# Side-chain replacements in a nanobody directed at a helix-turn-helix protein

The target is a helix-turn-helix protein, possibly a single domain of a longer chain. Its site combines a largely aromatic and aliphatic helical surface with neighbouring loops.

Target sequence: MEIDQILKNKAKDFYYIGERLKKIRKELEENDDTVETKKHSKFSRTNIANALGVDYSTMGNVERGPISVNTIKLIIFYYYLGYNPMWILAPNNDFIDKKNIGGENLVYRTEVQNQYKEMEDNIMLALEVFKKKI

Starting nanobody (VHH): QVQLVESGGGLVRPGGSLRLSCAASGSLSDFLYVGWYRQAPGKQRELVARITLVGFIGYADSVKGRFTISRDNAKNAVYLQMNSLKPEDTAVYYCNAKKFTGDFPEYWGQGTQVTVSS

This is the structural model for those sequences.
């Protein structure tokens, strides 16, 4: 989006931000394996609204696209969870990583990958002990 | 009020291992992230490792490959496995968490001493 276009933009031209915030929430609900149903997820619209201290309808408004202070709060909330704010904000995000703005060291490990690394390290330590006995 | 209690610190020889534990009051799902900071004498407190509510993990470059952070939701605990310890790892290690609330307050444990020495 060119600078001249940004200067002419109307509020609706930024509604894609709310749509991306909704996509993140839906993804978190889908991947929340701590609950049997999605509506009980920590990441339901109700639970995120409560966490942010806003009404359920206010959360809905943010996700529909109108920009407000609550839009900023939700972007920051996802930032603390590991999402890249530039992926949310940039009009074209094709080459922007969706997750982890902390650079290389946060993006590459999920809990499963971390558990695998821990097991690998334990195996390597055991092999070093055995090697010394030979 | 959130309470974080660290344990597992101590004296260890170079090349040794320690496992730090951070027990949280309440559920780990109440935190956006939990992590570990350390502070050596005369130095600024520095981030060591962090795990977010959705399982994203970050490490400081100085500990990458040697330290592993993990989470046990059933025990409401976060662990830091520290392998291949060096004298430079000597510090007070603090558990830190940021709560899932409107103001996102941070909480700190009292710290546990790790000393790596011959």
């Amino acid at each position: 989006m060119e600078i001249d276009q940004i200067l002419k933009n109307k509020a609706k031209d930024f509604y894609y931000i709310g749509e991306r915030l909704k996509k993140i929430r839906k993804e978190l609900e889908e991947n929340d394996d701590t609950v049997e149903t999605k509506k009980h997820s920590k990441f339901s619209r109700t639970n995120i609204a409560n966490a942010l201290g806003v009404d359920y309808s206010t959360m809905g408004n943010v996700e529909r696209g109108p920009i407000s202070v609550n839009t900023i709060k939700l972007i920051i909330f996802y930032y603390y969870l590991g999402y890249n704010p530039m992926w949310i904000l940039a009009p074209n995000n094709d080459f922007i990583d969706k997750k982890n703005i902390g650079g290389e060291n946060l993006v590459y490990r999920t809990e499963v990958q971390n558990q695998y690394k821990e097991m690998e390290d334990n195996i390597m330590l055991a092999l070093e002990v055995f090697k010394k006995k030979i | 009020q959130v309470q974080l209690v660290e344990s597992g610190g101590g004296l260890v020889r170079p090349g040794g291992s320690l496992r730090l534990s951070c027990a949280a009051s309440g559920s780990l799902s109440d935190f956006l992230y939990v992590g570990w900071y350390r502070q050596a004498p005369g130095k600024q407190r520095e981030l060591v490792a962090r795990i977010t509510l959705v399982g994203f993990i970050g490490y400081a470059d100085s500990v990458k490959g040697r330290f592993t952070i993990s989470r046990d939701n059933a025990k409401n605990a976060v662990y830091l496995q520290m392998n291949s310890l060096k004298p430079e790892d000597t510090a007070v290690y603090y558990c830190n968490a940021k709560k899932f609330t409107g103001d996102f307050p941070e909480y700190w444990g009292q710290g546990t001493q790790v000393t790596v020495s011959s």

All structures are predicted, and the binding outcomes are computed from them rather than measured. Numbering is sequential along each chain and follows no antibody scheme. Each step modifies the incumbent, meaning the best design so far.

## 1. Y59K

Tyr59, in the binder's CDR2, hydrogen-bonds to target Asn114. After Y59K, the binder shows a predicted loss in affinity relative to the incumbent, which is retained. The variant cannot be placed reliably on the target. A flexible, charged lysine may substitute poorly for the rigid phenol.

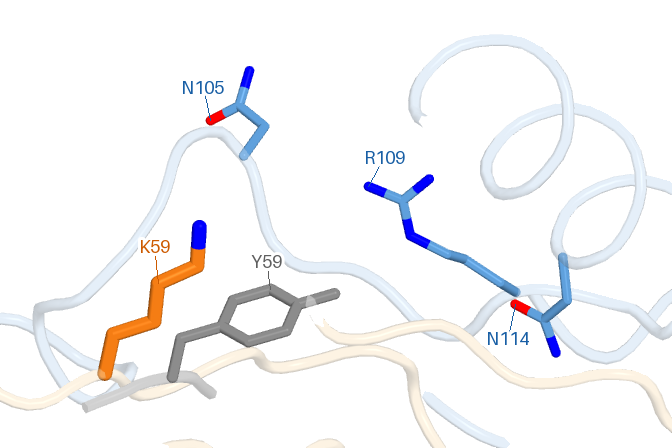
Y59K near target Asn105, Arg109 and Asn114, with the old side chain gray, the new one orange and target residues blue. In every panel, a dashed line is a polar contact in that particular model; the text follows the consensus of the predictions, so the two can differ.

## 2. L53I+I57N

In CDR2, Leu53 rests on target Phe43 and Leu81, while Ile57 touches target Asn114 and pairs its backbone with that of Arg109. Introducing L53I+I57N is predicted to impair binding, and the pair is dropped. No dependable pose emerges. Altered branching or lost hydrophobic surface could each be responsible.

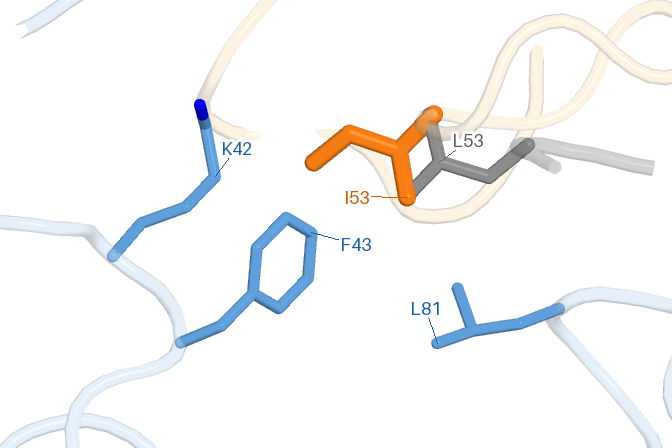
L53I beside target Lys42, Phe43 and Leu81.

## 3. F56W+T101S

Phe56 of CDR2 lies against target Gly82 and Lys99, and Thr101 of CDR3 grazes target Ala51. After F56W+T101S, the binder is expected to hold the target more tightly, and it becomes the incumbent. Trp56 keeps the earlier contacts and adds target Tyr83, whereas Ser101 remains peripheral. The broader indole is a plausible source of the gain, although neither replacement is tested alone.

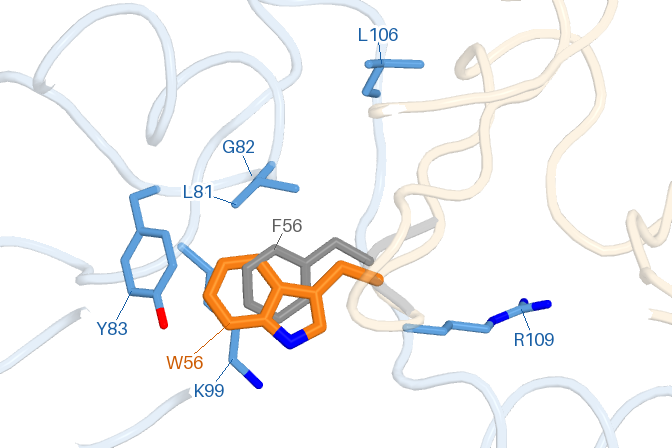
F56W with target Gly82, Tyr83, Lys99 and their neighbours.

## 4. S29R+G55D

Ser29 of CDR1 lightly contacts target Lys42, and Gly55 of CDR2 skims target Arg109, Thr110 and Glu111. In the S29R+G55D variant, the modelled interaction is greatly weakened, so the incumbent stands. The binding geometry is unresolved, but each replacement could bring like charges together: arginine near target Lys42, aspartate near target Glu111.

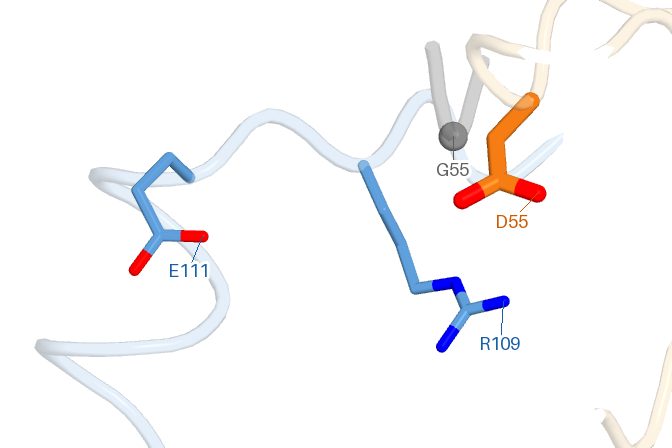
G55D near target Arg109 and Glu111.

## 5. L53F+I57N

Binder Leu53 now contacts target Phe43, and Ile57 contacts target Asn114. L53F+I57N brings a large loss in computed affinity and is discarded. No trustworthy pose results. The penalty exceeds that of step 2, which shares I57N, suggesting that a ring fits poorly at position 53, although the parent designs differ.

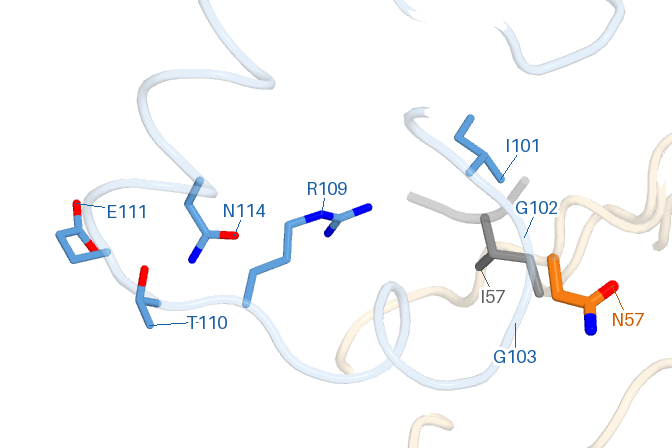
I57N with target residues including Arg109, Thr110, Glu111 and Asn114.

## 6. K99G

The binder's Lys99, in CDR3, has no persistent contact with the target. K99G improves predicted binding and is carried forward. Gly99 likewise makes no lasting contact, but binder Trp56 now reaches target Tyr108. Local contacts do not explain the gain; greater loop freedom or removal of a charge may act indirectly.

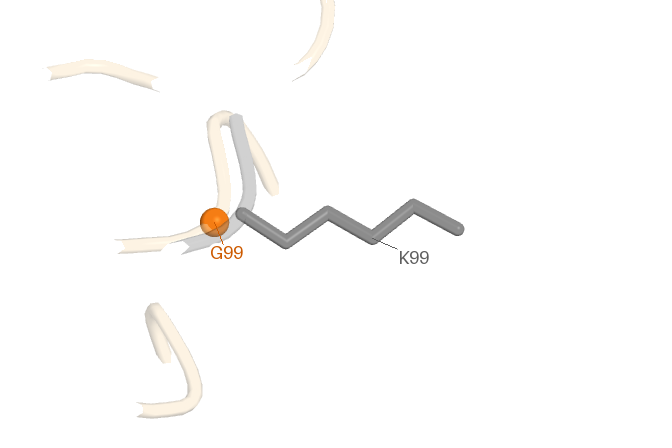
K99G, with no target residue close enough to be drawn.

## 7. L53I+G102Y

Binder Leu53 sits against target Phe43, and Gly102 of CDR3 forms a main-chain hydrogen bond with target Ala51. After L53I+G102Y, the binder is expected to hold on far more loosely, and the incumbent is kept. Ile53 still meets Phe43, but Tyr102 trades the bond for contact with target Gly53. Binder Phe100 gains target Phe43, while Thr52 loses its bond to target Leu81, and Ser101 and Phe104 part from target Ala51 and Tyr80, respectively. The bulky tyrosine may displace CDR3, though L53I could also contribute.

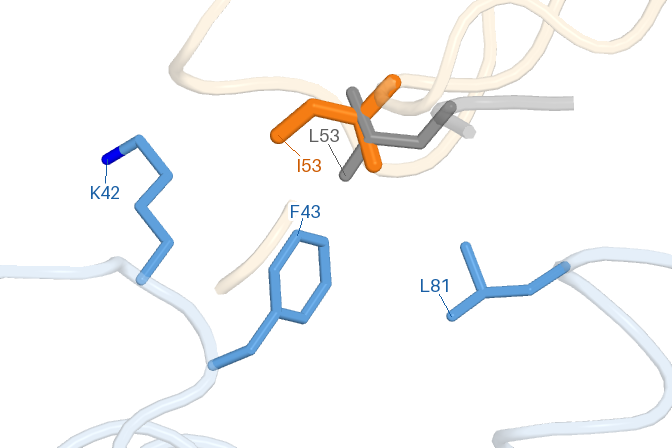
L53I with target Lys42, Phe43 and Leu81.

## 8. T52N+V54I

Thr52 of CDR2 touches target Leu81 and hydrogen-bonds to its backbone, while Val54 contacts target Phe43. In the T52N+V54I variant, the predicted interaction is much weaker, and neither replacement is kept. The complex cannot be modelled with confidence. Asparagine may miss the hydrogen-bond geometry of threonine, or isoleucine may pack differently from valine.

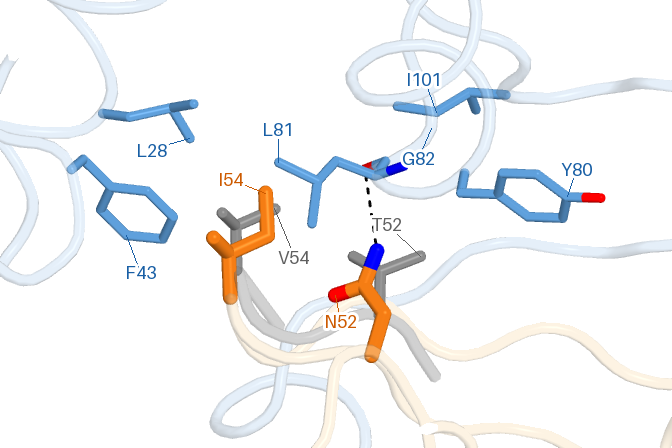
T52N+V54I near target Leu28, Phe43, Tyr80 and Leu81.

## 9. Y33Q+K98I

Tyr33 of CDR1 and Lys98 of CDR3 both lean on target Tyr80. After Y33Q+K98I, the binder shows a predicted gain in affinity and becomes the incumbent. Both new residues retain that contact as the pose shifts. Binder Arg50 gains a hydrogen bond to the backbone of target Asn100, and Phe104 adds target Lys73 and Ile76. Meanwhile, Trp56 leaves target Tyr108, and Ile57 leaves target Arg109 and Asn114. Isoleucine may suit the aromatic ring better than lysine, and glutamine may allow the binder to resettle, but their effects are not separated.

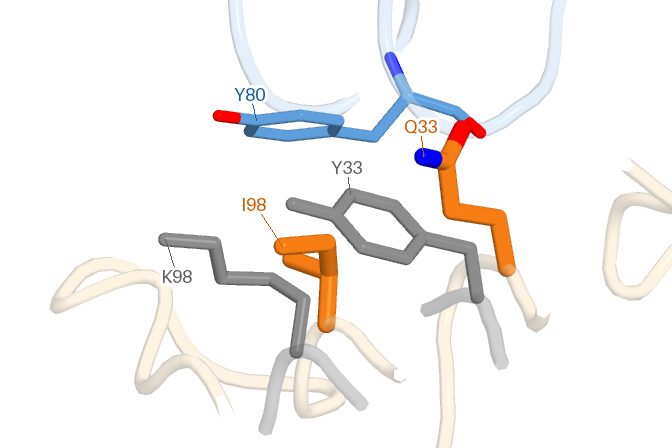
Y33Q+K98I around target Tyr80.

## 10. V54W

Binder Val54 abuts target Phe43. V54W impairs computed binding and is not adopted. In a shifted pose, Trp54 touches target Leu28, Asn31, Asp32 and Phe43. Accommodating the indole presumably costs more than the wider contact returns.

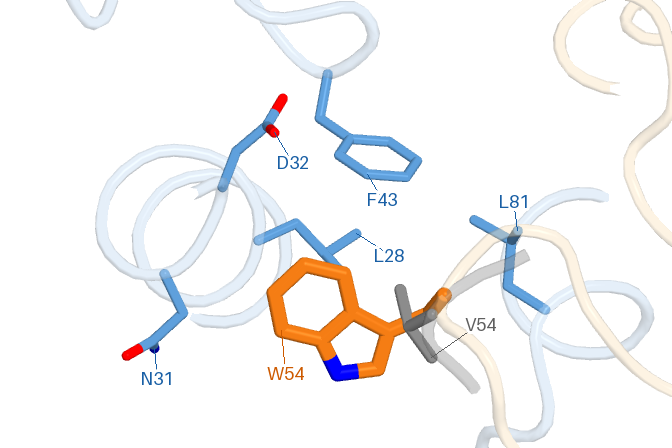
V54W among target Leu28, Asn31, Asp32, Phe43 and Leu81.

## 11. W56R+G102S

Binder Trp56 covers target Gly82, Tyr83 and Lys99, and binder Gly102 bonds to the backbone of target Ala51. With W56R+G102S, the predicted hold is far looser, and the incumbent remains. The pose moves, and Arg56 lies against target Ile101 and the like-charged Lys99. Ser102 keeps the Ala51 bond, adds one to the backbone of target Leu52 and touches target Lys73. However, binder Arg50 and Phe104 lose target Asn100 and Lys73, respectively. Repulsion and disturbed packing may outweigh the new bond.

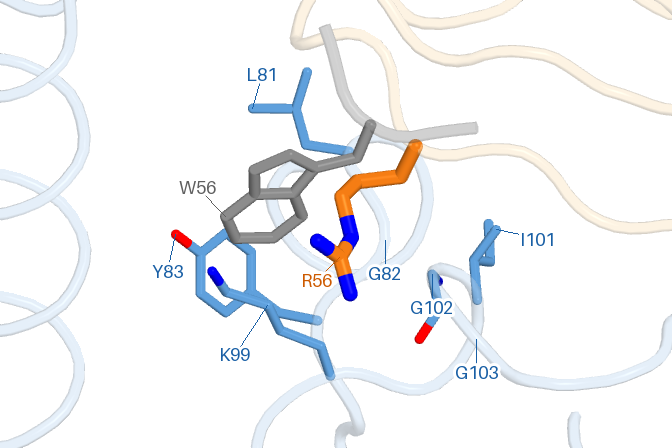
W56R with target Gly82, Tyr83, Lys99, Ile101 and nearby residues.

## 12. L53V+F104Y

Binder Leu53 meets target Phe43, while Phe104 of CDR3 nestles among target Lys73, Ile76, Phe77 and Tyr80. In the L53V+F104Y variant, the computed interaction is sharply weakened, and the pair is rejected. No reliable placement is obtained. Valine may fall short of Phe43, or the added hydroxyl may be costly to bury in a mostly nonpolar patch.

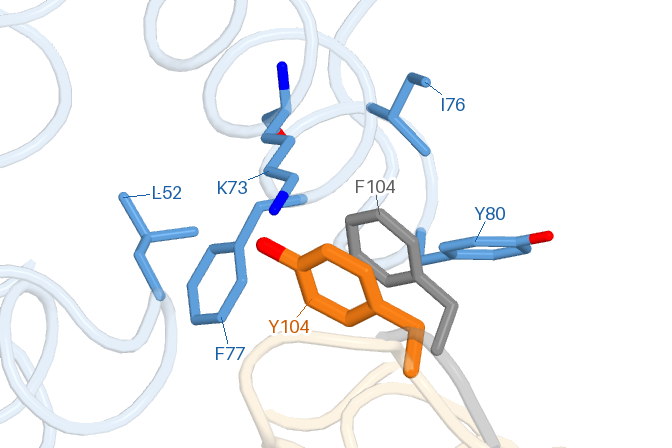
F104Y laid onto the earlier design's pose, with target Leu52, Lys73, Ile76, Phe77 and Tyr80.

## 13. W56R

This step replaces only binder Trp56, which contacts target Gly82, Tyr83 and Lys99. W56R is predicted to impair binding, so tryptophan stays. In an altered pose, Arg56 bonds to the backbones of target Gly82 and Gly103 and forms a salt bridge with Glu104. These gains apparently fail to offset losing the indole, the Arg50 bond to target Asn100 and a salt bridge from binder Asp30 to target Lys42. The penalty is smaller than in step 11, implying that G102S adds to the loss there.

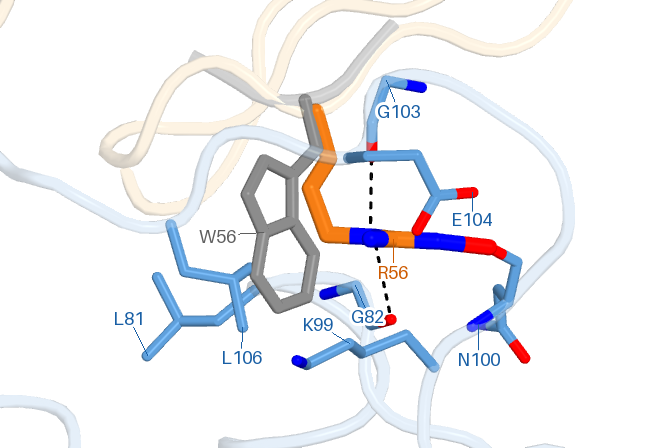
W56R with the old binder laid onto the new pose, near target Gly82, Lys99, Gly103 and Glu104.

## 14. I98P

Binder Ile98 rests against target Tyr80. After I98P, predicted affinity falls far below that of the incumbent, which is retained. The variant has no well-defined pose. Proline removes a backbone hydrogen-bond donor and may distort the base of CDR3.

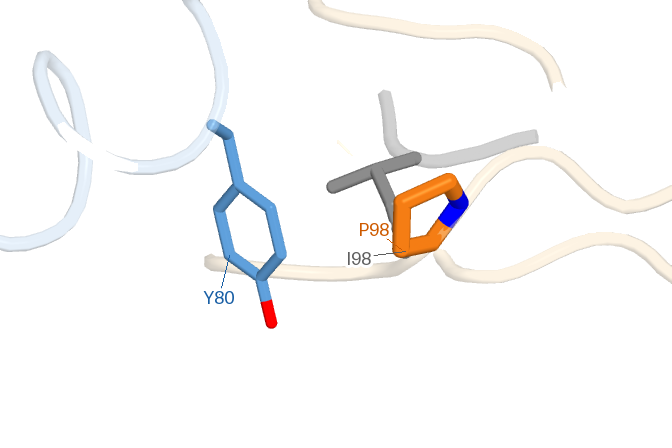
I98P laid onto the earlier design's pose, beside target Tyr80.

## 15. W56Q+G102L

Binder Trp56 lies over target Gly82, Tyr83 and Lys99, and binder Gly102 pairs with target Ala51. W56Q+G102L severely impairs modelled binding and is set aside. The binder shifts, Gln56 lacks the Tyr83 contact, and Arg50 separates from target Asn100 and Ile101. Leu102 preserves the Ala51 bond and touches target Leu52. Reduced aromatic surface and added bulk in CDR3 may both contribute.

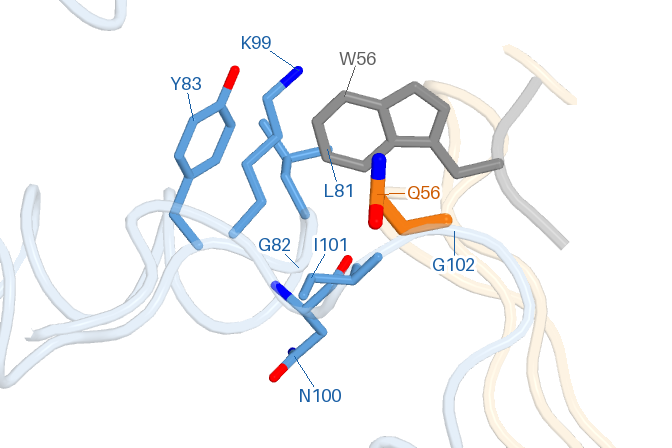
W56Q near target Gly82, Tyr83, Lys99, Asn100 and Ile101.

## Final design and target preferences

The best design carries Y33Q+F56W+K98I+K99G+T101S and is predicted to bind far better than the starting nanobody, with a confidently modelled interface.

Final sequence: QVQLVESGGGLVRPGGSLRLSCAASGSLSDFLQVGWYRQAPGKQRELVARITLVGWIGYADSVKGRFTISRDNAKNAVYLQMNSLKPEDTAVYYCNAIGFSGDFPEYWGQGTQVTVSS

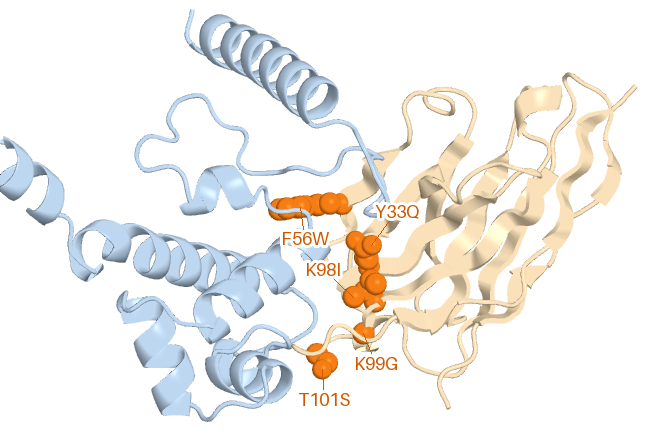
The final complex, with the target pale blue, the binder pale orange and side chains that differ from the start as orange spheres.

The predictions favor hydrophobic cover of target Phe77 and its helical neighbours by binder Leu32, Ile98, Phe100 and Phe104, with Gln33 also beside target Tyr80. They favor moderately sized aliphatic residues at binder positions 53 and 54 against target Phe43, and tryptophan at 56 over target Gly82, Tyr83 and Lys99. Polar anchors surround this core: binder Arg50, Thr52 and Gly102 bond to the target backbone, while Ser29 and Asp30 engage target Lys42. Glycine is preferred to lysine at binder position 99.

In the binder, the predictions disfavor tryptophan at 54, arginine at 56, lysine at 59 and proline at 98. Paired replacements suggest, less conclusively, preserving Thr52, Leu53, Ile57, Gly102 and Phe104, and avoiding charges that face like charges on the target.